# Substitutions in a nanobody against sigma-70 region 4

An isoleucine on a helix of the target, region 4 of sigma-70 from Tsukamurella, sat at the centre of the site, surrounded by hydrophobic side chains of a nanobody binder. All structures and binding outcomes here were computed, and none was checked by experiment.

Target sequence: MNEEQARQLLTDVRAESTAAQTINRIVEERRREAVLAVVESGMSQSEIARQLGITPSRVNQIINNKR

Starting nanobody: QVQLVESGGGLVQAGGSLRLSCAVSGRTSRIIIMGWFRQAPGKEREFVAGIDVASGRTYVADSAKGRFTISRDNAKNSVYLQMDSLKPEDTALYYCAAFEPDPYSDSDEPNVIPYWGQGTQVTVSS

This is the structural model for those sequences.
Amino acid sequence: MNEEQARQLLTDVRAESTAAQTINRIVEERRREAVLAVVESGMSQSEIARQLGITPSRVNQIINNKR
Amino acid sequence: QVQLVESGGGLVQAGGSLRLSCAVSGRTSRIIIMGWFRQAPGKEREFVAGIDVASGRTYVADSAKGRFTISRDNAKNSVYLQMDSLKPEDTALYYCAAFEPDPYSDSDEPNVIPYWGQGTQVTVSS
């Protein structure tokens, strides 16, 4: 592999990594919207955690973190 | 494991329209989001539009809102990007992408694994 090929590979990997981060943000935003809606309808944080397969601590973070 | 083949790119005048297609094949059962990204020379690859496979919910980048529409044909395992009111700044290499959950990521902090096509060129003349 020459220097130009190596530079292009790293550029490609960076672009792919940035794209993955964008998708991760979309997935997290959707999860946050769902959690907030279900809490408003009265489901407990413990039950939400169980249904989503995440920790109750993470559910609390989602509810209290607007980002 | 997942193969994506884009088509539909080309040269179009400003104000014109193009429809991009993406055929998705291989191990597709784990894909949760499909979408389109674009990259102009010297710029970062940027998100254009995405669609949630299970719900059909769509996401469109602000720069494309009102002009681009993403859709999916479940029967054909195909994703489309309808691009209307094209501008010279839309000129880029457009990549189809598919994303599956990383099975080794922490469920509290999920991550995705991307699959990419080779891209189709869209050129909008001023």
């Amino acid at each position: 592999m020459n220097e130009e090929q190596a530079r292009q590979l790293l550029t490609d990997v960076r672009a792919e990594s940035t794209a993955a981060q964008t998708i991760n943000r979309i997935v997290e935003e959707r999860r946050r919207e769902a959690v907030l809606a279900v809490v408003e309808s009265g489901m407990s944080q413990s039950e939400i955690a169980r249904q989503l397969g995440i920790t109750p601590s993470r559910v609390n973070q989602i509810i209290n973190n607007k980002r | 494991q997942v193969q994506l083949v884009e088509s539909g790119g080309g040269l179009v005048q400003a104000g014109g329209s193009l429809r991009l297609s993406c055929a998705v094949s291989g191990r597709t059962s784990r894909i949760i989001i499909m979408g389109w990204f674009r990259q102009a020379p010297g710029k970062e690859r940027e998100f254009v539009a995405g669609i949630d496979v299970a719900s059909g919910r769509t996401y469109v980048a602000d720069s494309a809102k009102g002009r681009f529409t993403i859709s999916r044909d479940n029967a054909k395992n195909s994703v489309y990007l309808q691009m209307d009111s094209l501008k010279p700044e839309d000129t880029a290499l457009y990549y189809c992408a598919a994303f599956e959950p990383d099975p080794y990521s922490d469920s509290d902090e999920p991550n995705v694994i991307p699959y990419w096509g080779q891209g189709t060129q869209v050129t909008v003349s001023s």

Numbering is sequential along each chain, with no antibody scheme, and all substitutions are in the binder. The central isoleucine, target Ile23, touched the binder's framework residues Phe37 and Phe47, along with Ile33 of the CDR1 loop and Phe99 and Val112 of CDR3. Binder Asp108 reached a polar patch formed by target Arg31, Thr55 and Arg58. This design served as the first lead.

## Trial 1: R57Q+P110R+N111L

Arg57 in CDR2 formed a salt bridge with target Glu33 and lay against target Arg30. In CDR3, Pro110 touched target Glu28 and Arg31, and Asn111 hydrogen-bonded to target Asn24.

The mutant's predicted binding was diminished, and it was dropped. It could not be placed confidently on the target. Losing the salt bridge may have mattered, but no substitution was isolated.

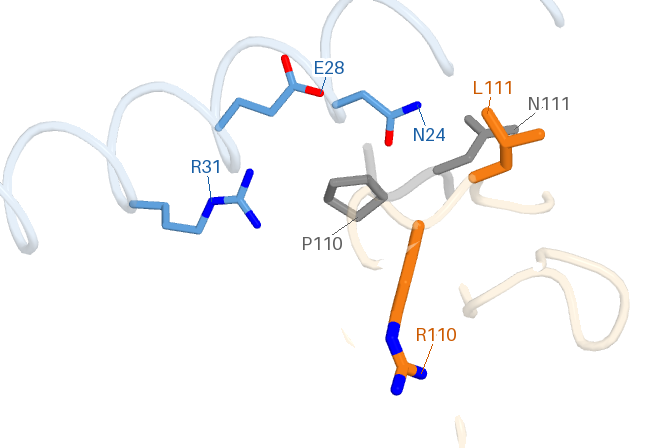
P110R and N111L near target Asn24, Glu28 and Arg31, with old side chains gray, new ones orange and target residues blue. Here and below, any dashes link polar atoms that lie close in one sampled model; the text follows the consensus of the predictions, so the two can differ.

## Trial 2: V112S

Val112 rested on target Ala20 and Ile23, and its backbone hydrogen-bonded to target Asn24.

Model output indicated impaired binding, so valine stayed. No reliable complex emerged. Small, polar serine was probably a poor cover for this nonpolar stretch of helix.

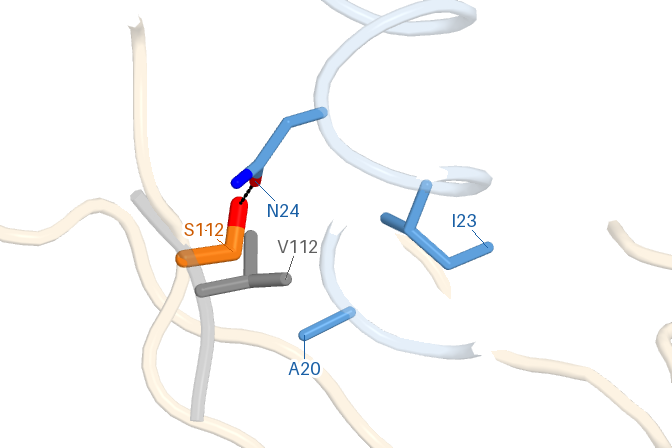
V112S beside target Ala20, Ile23 and Asn24.

## Trial 3: S55G

Ser55 in CDR2 had no consistent target contact.

The variant showed essentially unchanged predicted binding and was not adopted. Glycine likewise found no partner, and binder Arg57 stopped packing against target Arg30 at little apparent cost.

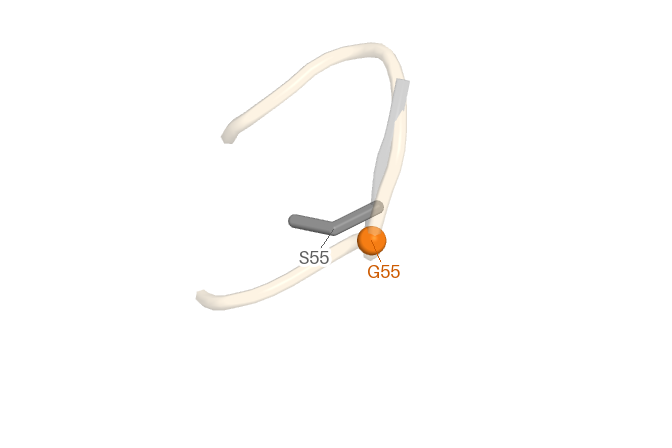
S55G, with no target residue near enough to draw.

## Trial 4: P114R

Pro114, late in CDR3, made no lasting contact with the target.

P114R probably impaired binding, according to the prediction, and was discarded. The binder's placement became uncertain, leaving no contacts to explain the result.

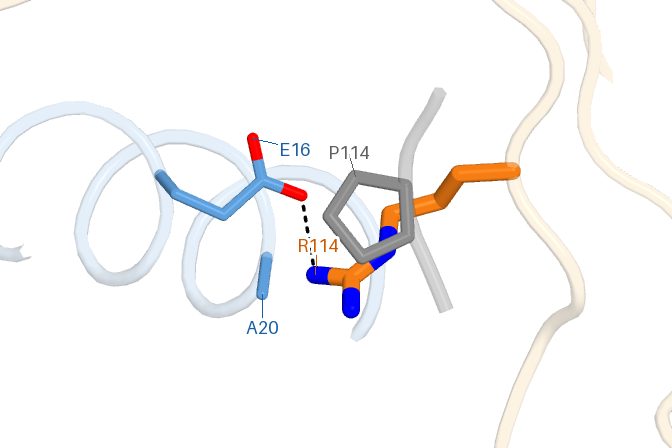
P114R near target Glu16 and Ala20.

## Trial 5: P110V

Pro110 lay against target Glu28 and Arg31.

Predicted binding was enhanced, and this mutant became the current lead. Val110 touched target Asn24, Val27 and Glu28, while binder Ile33 gained target Val27. Binder Ser107 traded its hydrogen bond with target Arg31 for one to the backbone of target Gly53. Binder Asn111 lost its bond to target Asn24, and binder Arg57 its packing against target Arg30. Branched, nonpolar valine plausibly fitted the helix well enough to outweigh these losses.

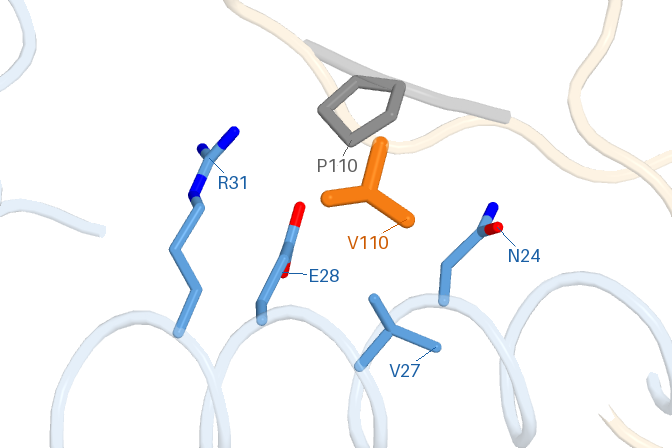
P110V with target Asn24, Val27, Glu28 and Arg31.

## Trial 6: S55G+E100Q+E109H

Ser55 now hydrogen-bonded to target Arg30. In CDR3, Glu100 had no regular partner, and Glu109 sat near the like charge of target Glu28.

The model reported improved binding, and all three substitutions entered the current lead. Gly55 and Gln100 made no stable contacts, but His109 leaned on target Arg58. The backbones of binder Ser107 and Val110 gained hydrogen bonds to target Arg31 and Glu28, respectively. Relief of charge repulsion was a plausible cause, although E109H was never tested alone.

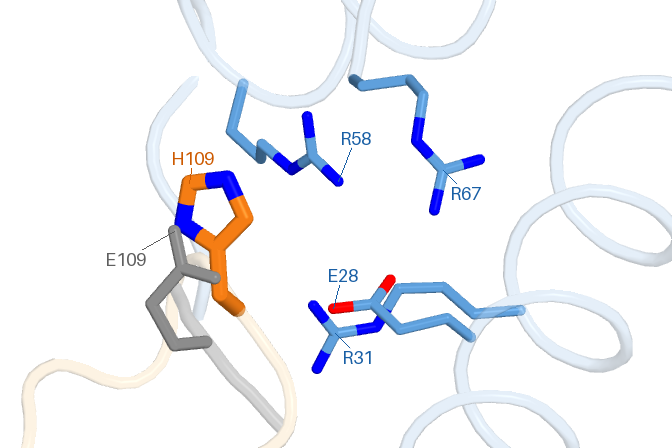
E109H among target Glu28, Arg31, Arg58 and Arg67.

## Trial 7: I33Y+F99L+D108G

Ile33 touched target Ile23 and Val27, and Phe99 touched target Ala19 and Ile23. Asp108 hydrogen-bonded to target Thr55 and, through its own backbone, to target Arg31 and Arg58.

The variant showed greatly reduced predicted binding and was rejected. It had no dependable bound arrangement. Glycine removed a hydrogen-bonding side chain while the other substitutions reshaped the hydrophobic core, and either effect could have been responsible.

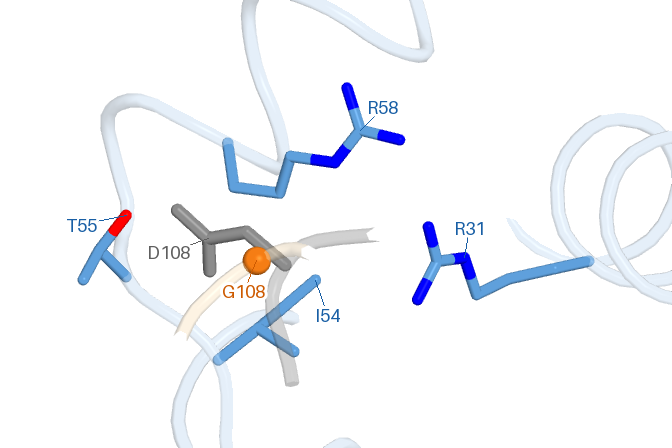
D108G beside target Arg31, Ile54, Thr55 and Arg58.

## Trial 8: P114G

In the current lead, Pro114 rested against target Glu16.

P114G was predicted to improve binding greatly and was carried forward. Gly114 had no persistent contact, binder Phe99 lost target Ala19, and binder Ser107 lost its bond to target Gly53. The contacts therefore did not explain the gain. Glycine permits backbone angles unfavorable for both proline and arginine, which may have let CDR3 settle with less strain.

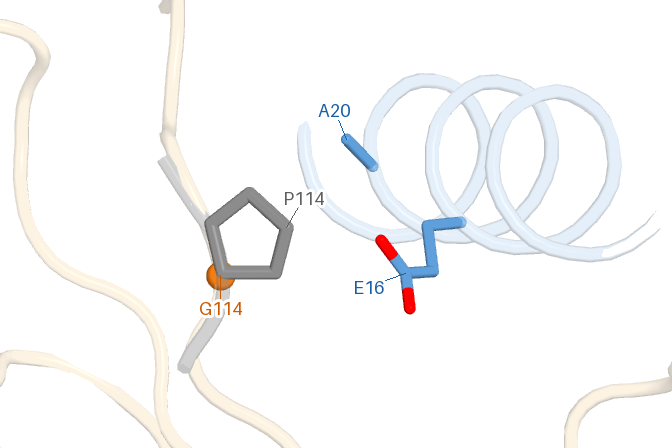
P114G near target Glu16 and Ala20.

## Trial 9: S107K

Ser107 in CDR3 hydrogen-bonded to target Arg31 through its backbone.

The mutant's computed binding was preserved, and the current lead stood. Lys107 made the same bond, which probably explained the tolerance, since a backbone interaction need not depend on the side chain.

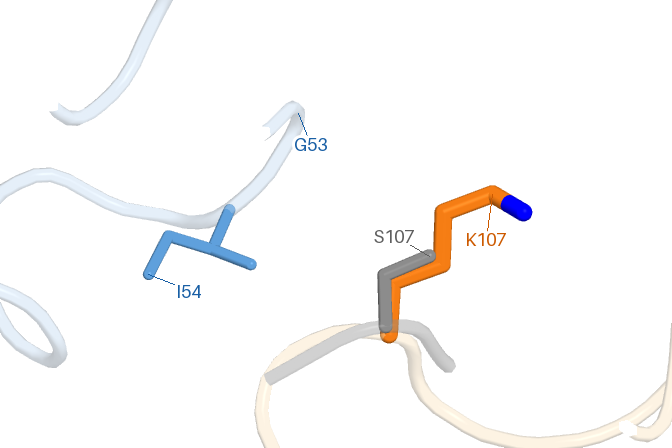
S107K beside target Gly53 and Ile54.

## Trial 10: V112A

Val112 still covered target Ala20 and Ile23, with its backbone bonded to target Asn24.

Model output pointed to impaired binding, so valine was retained. Ala112 kept the bond and touched target Ile23 but no longer reached Ala20, and binder Phe47 lost target Ile23. Alanine was apparently too small to fill the space.

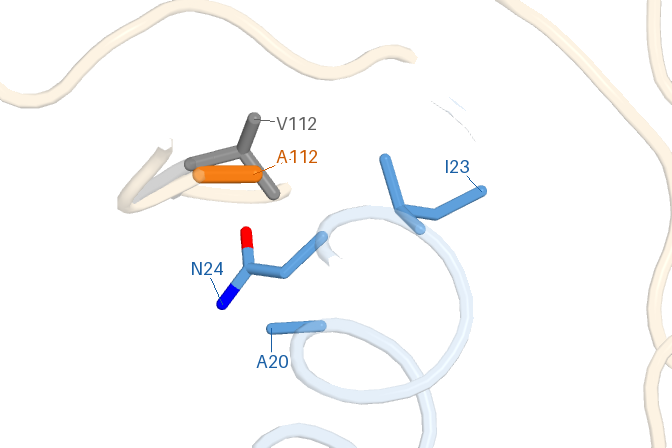
V112A with target Ala20, Ile23 and Asn24.

## Trial 11: S107T

Ser107 had only its backbone bond to target Arg31.

The variant showed about the same modelled binding and was not kept. Thr107 preserved that bond and added one to the backbone of target Gly53. A new hydrogen bond often merely replaces one to water, which may have happened here.

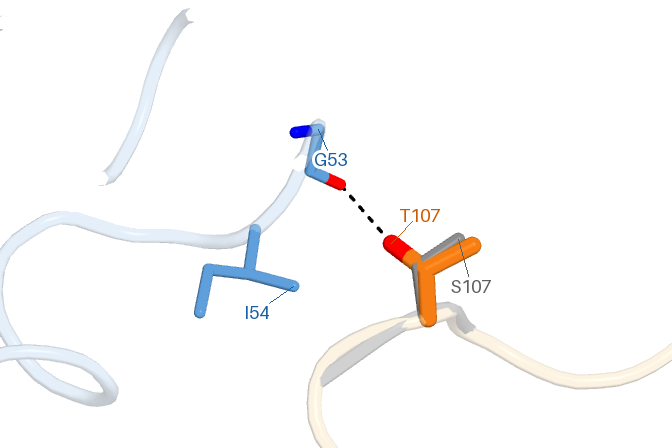
S107T beside target Gly53 and Ile54.

## Trial 12: Y59K+F99V+D108N

Tyr59 in CDR2 touched target Ile26, Phe99 touched target Ile23, and Asp108 engaged target Arg31, Thr55 and Arg58.

The combination was expected to impair binding severely and was dropped. The model found no convincing placement. Losing two aromatic rings from hydrophobic contacts could have hurt, as could removing a negative charge near two target arginines.

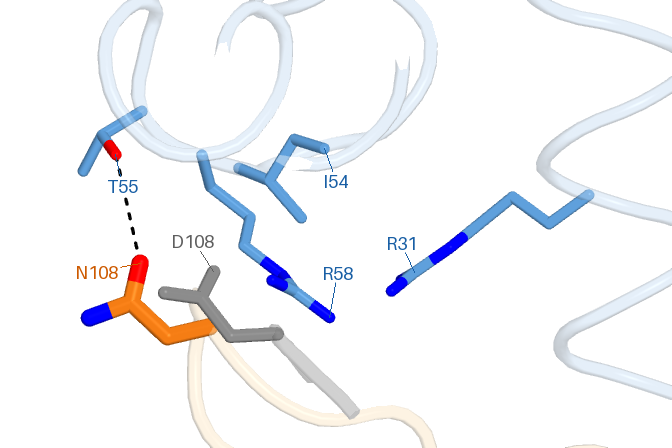
D108N among target Arg31, Ile54, Thr55 and Arg58.

## Trial 13: V110P

Val110 contacted target Asn24, Val27 and Glu28, with a backbone hydrogen bond to the last.

Predicted binding was diminished by this reversion, so valine stayed. Pro110 returned to target Glu28 and Arg31, binder Asn111 regained its bond to target Asn24, and binder Ile32 lost target Val27. Proline lacks a backbone amide hydrogen, and the missing bond and thinner cover of target Val27 probably both counted.

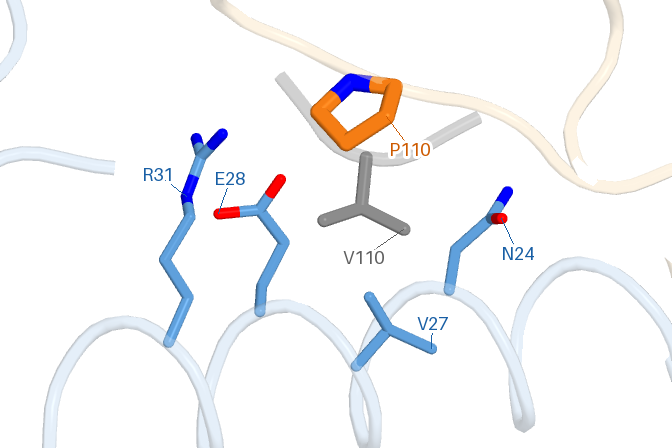
V110P with target Asn24, Val27, Glu28 and Arg31.

## Trial 14: Y59V+D108T+V112T

Tyr59 lay on target Ile26, Asp108 bonded to the polar patch around target Thr55, and Val112 covered target Ala20 and Ile23.

The model indicated severely impaired binding, leaving the current lead in place. No trustworthy complex was obtained. Less bulk at binder position 59, lost charge at 108 and a hydroxyl at 112 were all possible causes.

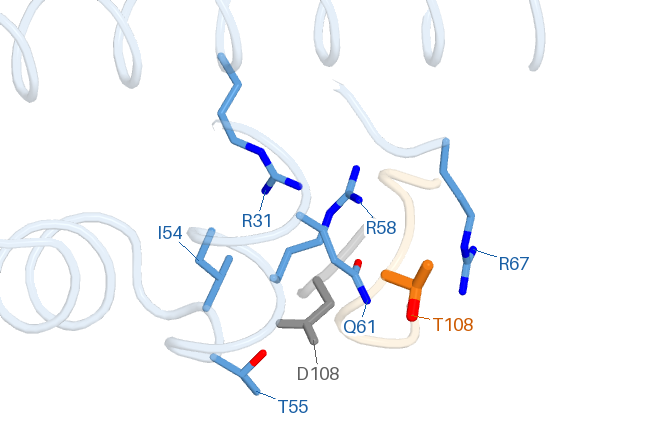
D108T, laid onto the earlier design's pose, with target Arg31, Ile54, Thr55, Arg58, Gln61 and Arg67.

## Trial 15: V112Q

Val112 again began against target Ala20 and Ile23, its backbone bonded to target Asn24.

The variant showed sharply reduced predicted binding and was rejected. Gln112 kept the bond and the target Ile23 contact but lost target Ala20, which binder Phe99 picked up. Binder His109 left target Arg58, and binder Val110 lost its bond to target Glu28. Accommodating a longer, polar side chain seemingly disturbed the neighboring stretch of CDR3.

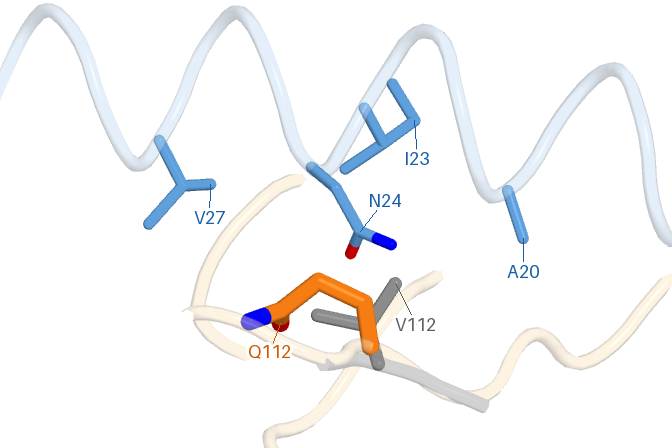
V112Q beside target Ala20, Ile23, Asn24 and Val27.

## Trial 16: I33E+D52P+F99G

Ile33 and Phe99 shared target Ile23, with Ile33 also on target Val27. Asp52 in CDR2 only grazed target Arg30.

Together, the substitutions were predicted to impair binding greatly and were discarded. The bound orientation was unresolved. A charge and a cavity in the hydrophobic core were likely liabilities, though proline might also have distorted CDR2.

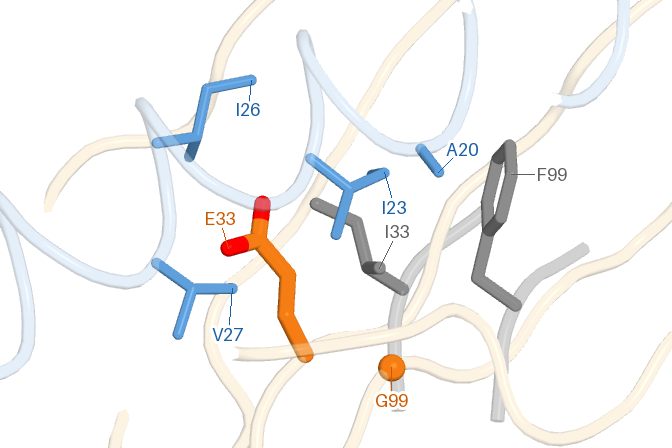
I33E and F99G with target Ala20, Ile23, Ile26 and Val27.

## The final design: S55G+E100Q+E109H+P110V+P114G

The best design came from trial 8, with a confidently modelled interface and far better predicted binding than the start.

Final nanobody: QVQLVESGGGLVQAGGSLRLSCAVSGRTSRIIIMGWFRQAPGKEREFVAGIDVAGGRTYVADSAKGRFTISRDNAKNSVYLQMDSLKPEDTALYYCAAFQPDPYSDSDHVNVIGYWGQGTQVTVSS

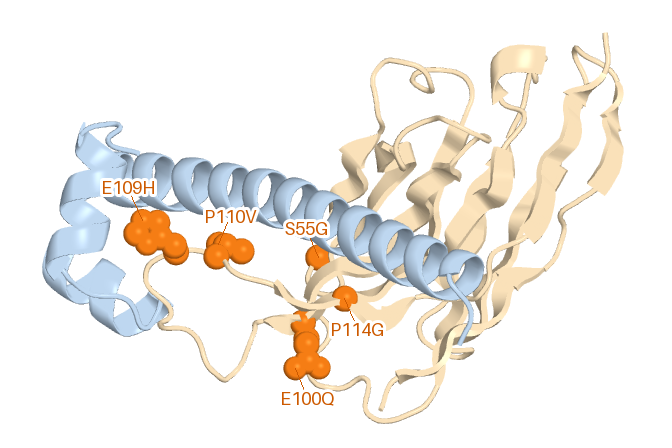
The final complex, with the target pale blue, the binder pale orange and side chains that differ from the start as orange spheres.

## What this target wants from a binder

The predictions favored hydrophobic cover for the helix around target Ile23, supplied by binder Ile33, Phe37, Phe47, Tyr59, Phe99 and Val112. Valine at 112 outperformed smaller and more polar replacements. Elsewhere in CDR3, valine beat proline at 110, and glycine at 114 gave the largest gain, perhaps through backbone freedom.

At the polar patch, the favored design kept binder Asp108 bonded to target Thr55, Arg31 and Arg58. It also had histidine instead of glutamate at binder position 109, near target Glu28, though that substitution succeeded only within a group. Binder position 107 accepted serine, lysine or threonine.

The predictions argued against arginine at binder position 114 and against shrinking Val112 or making it polar. They also strongly disfavored every combination that replaced binder Ile33, Tyr59, Phe99 or Asp108, although the separate contributions of those residues remained untested.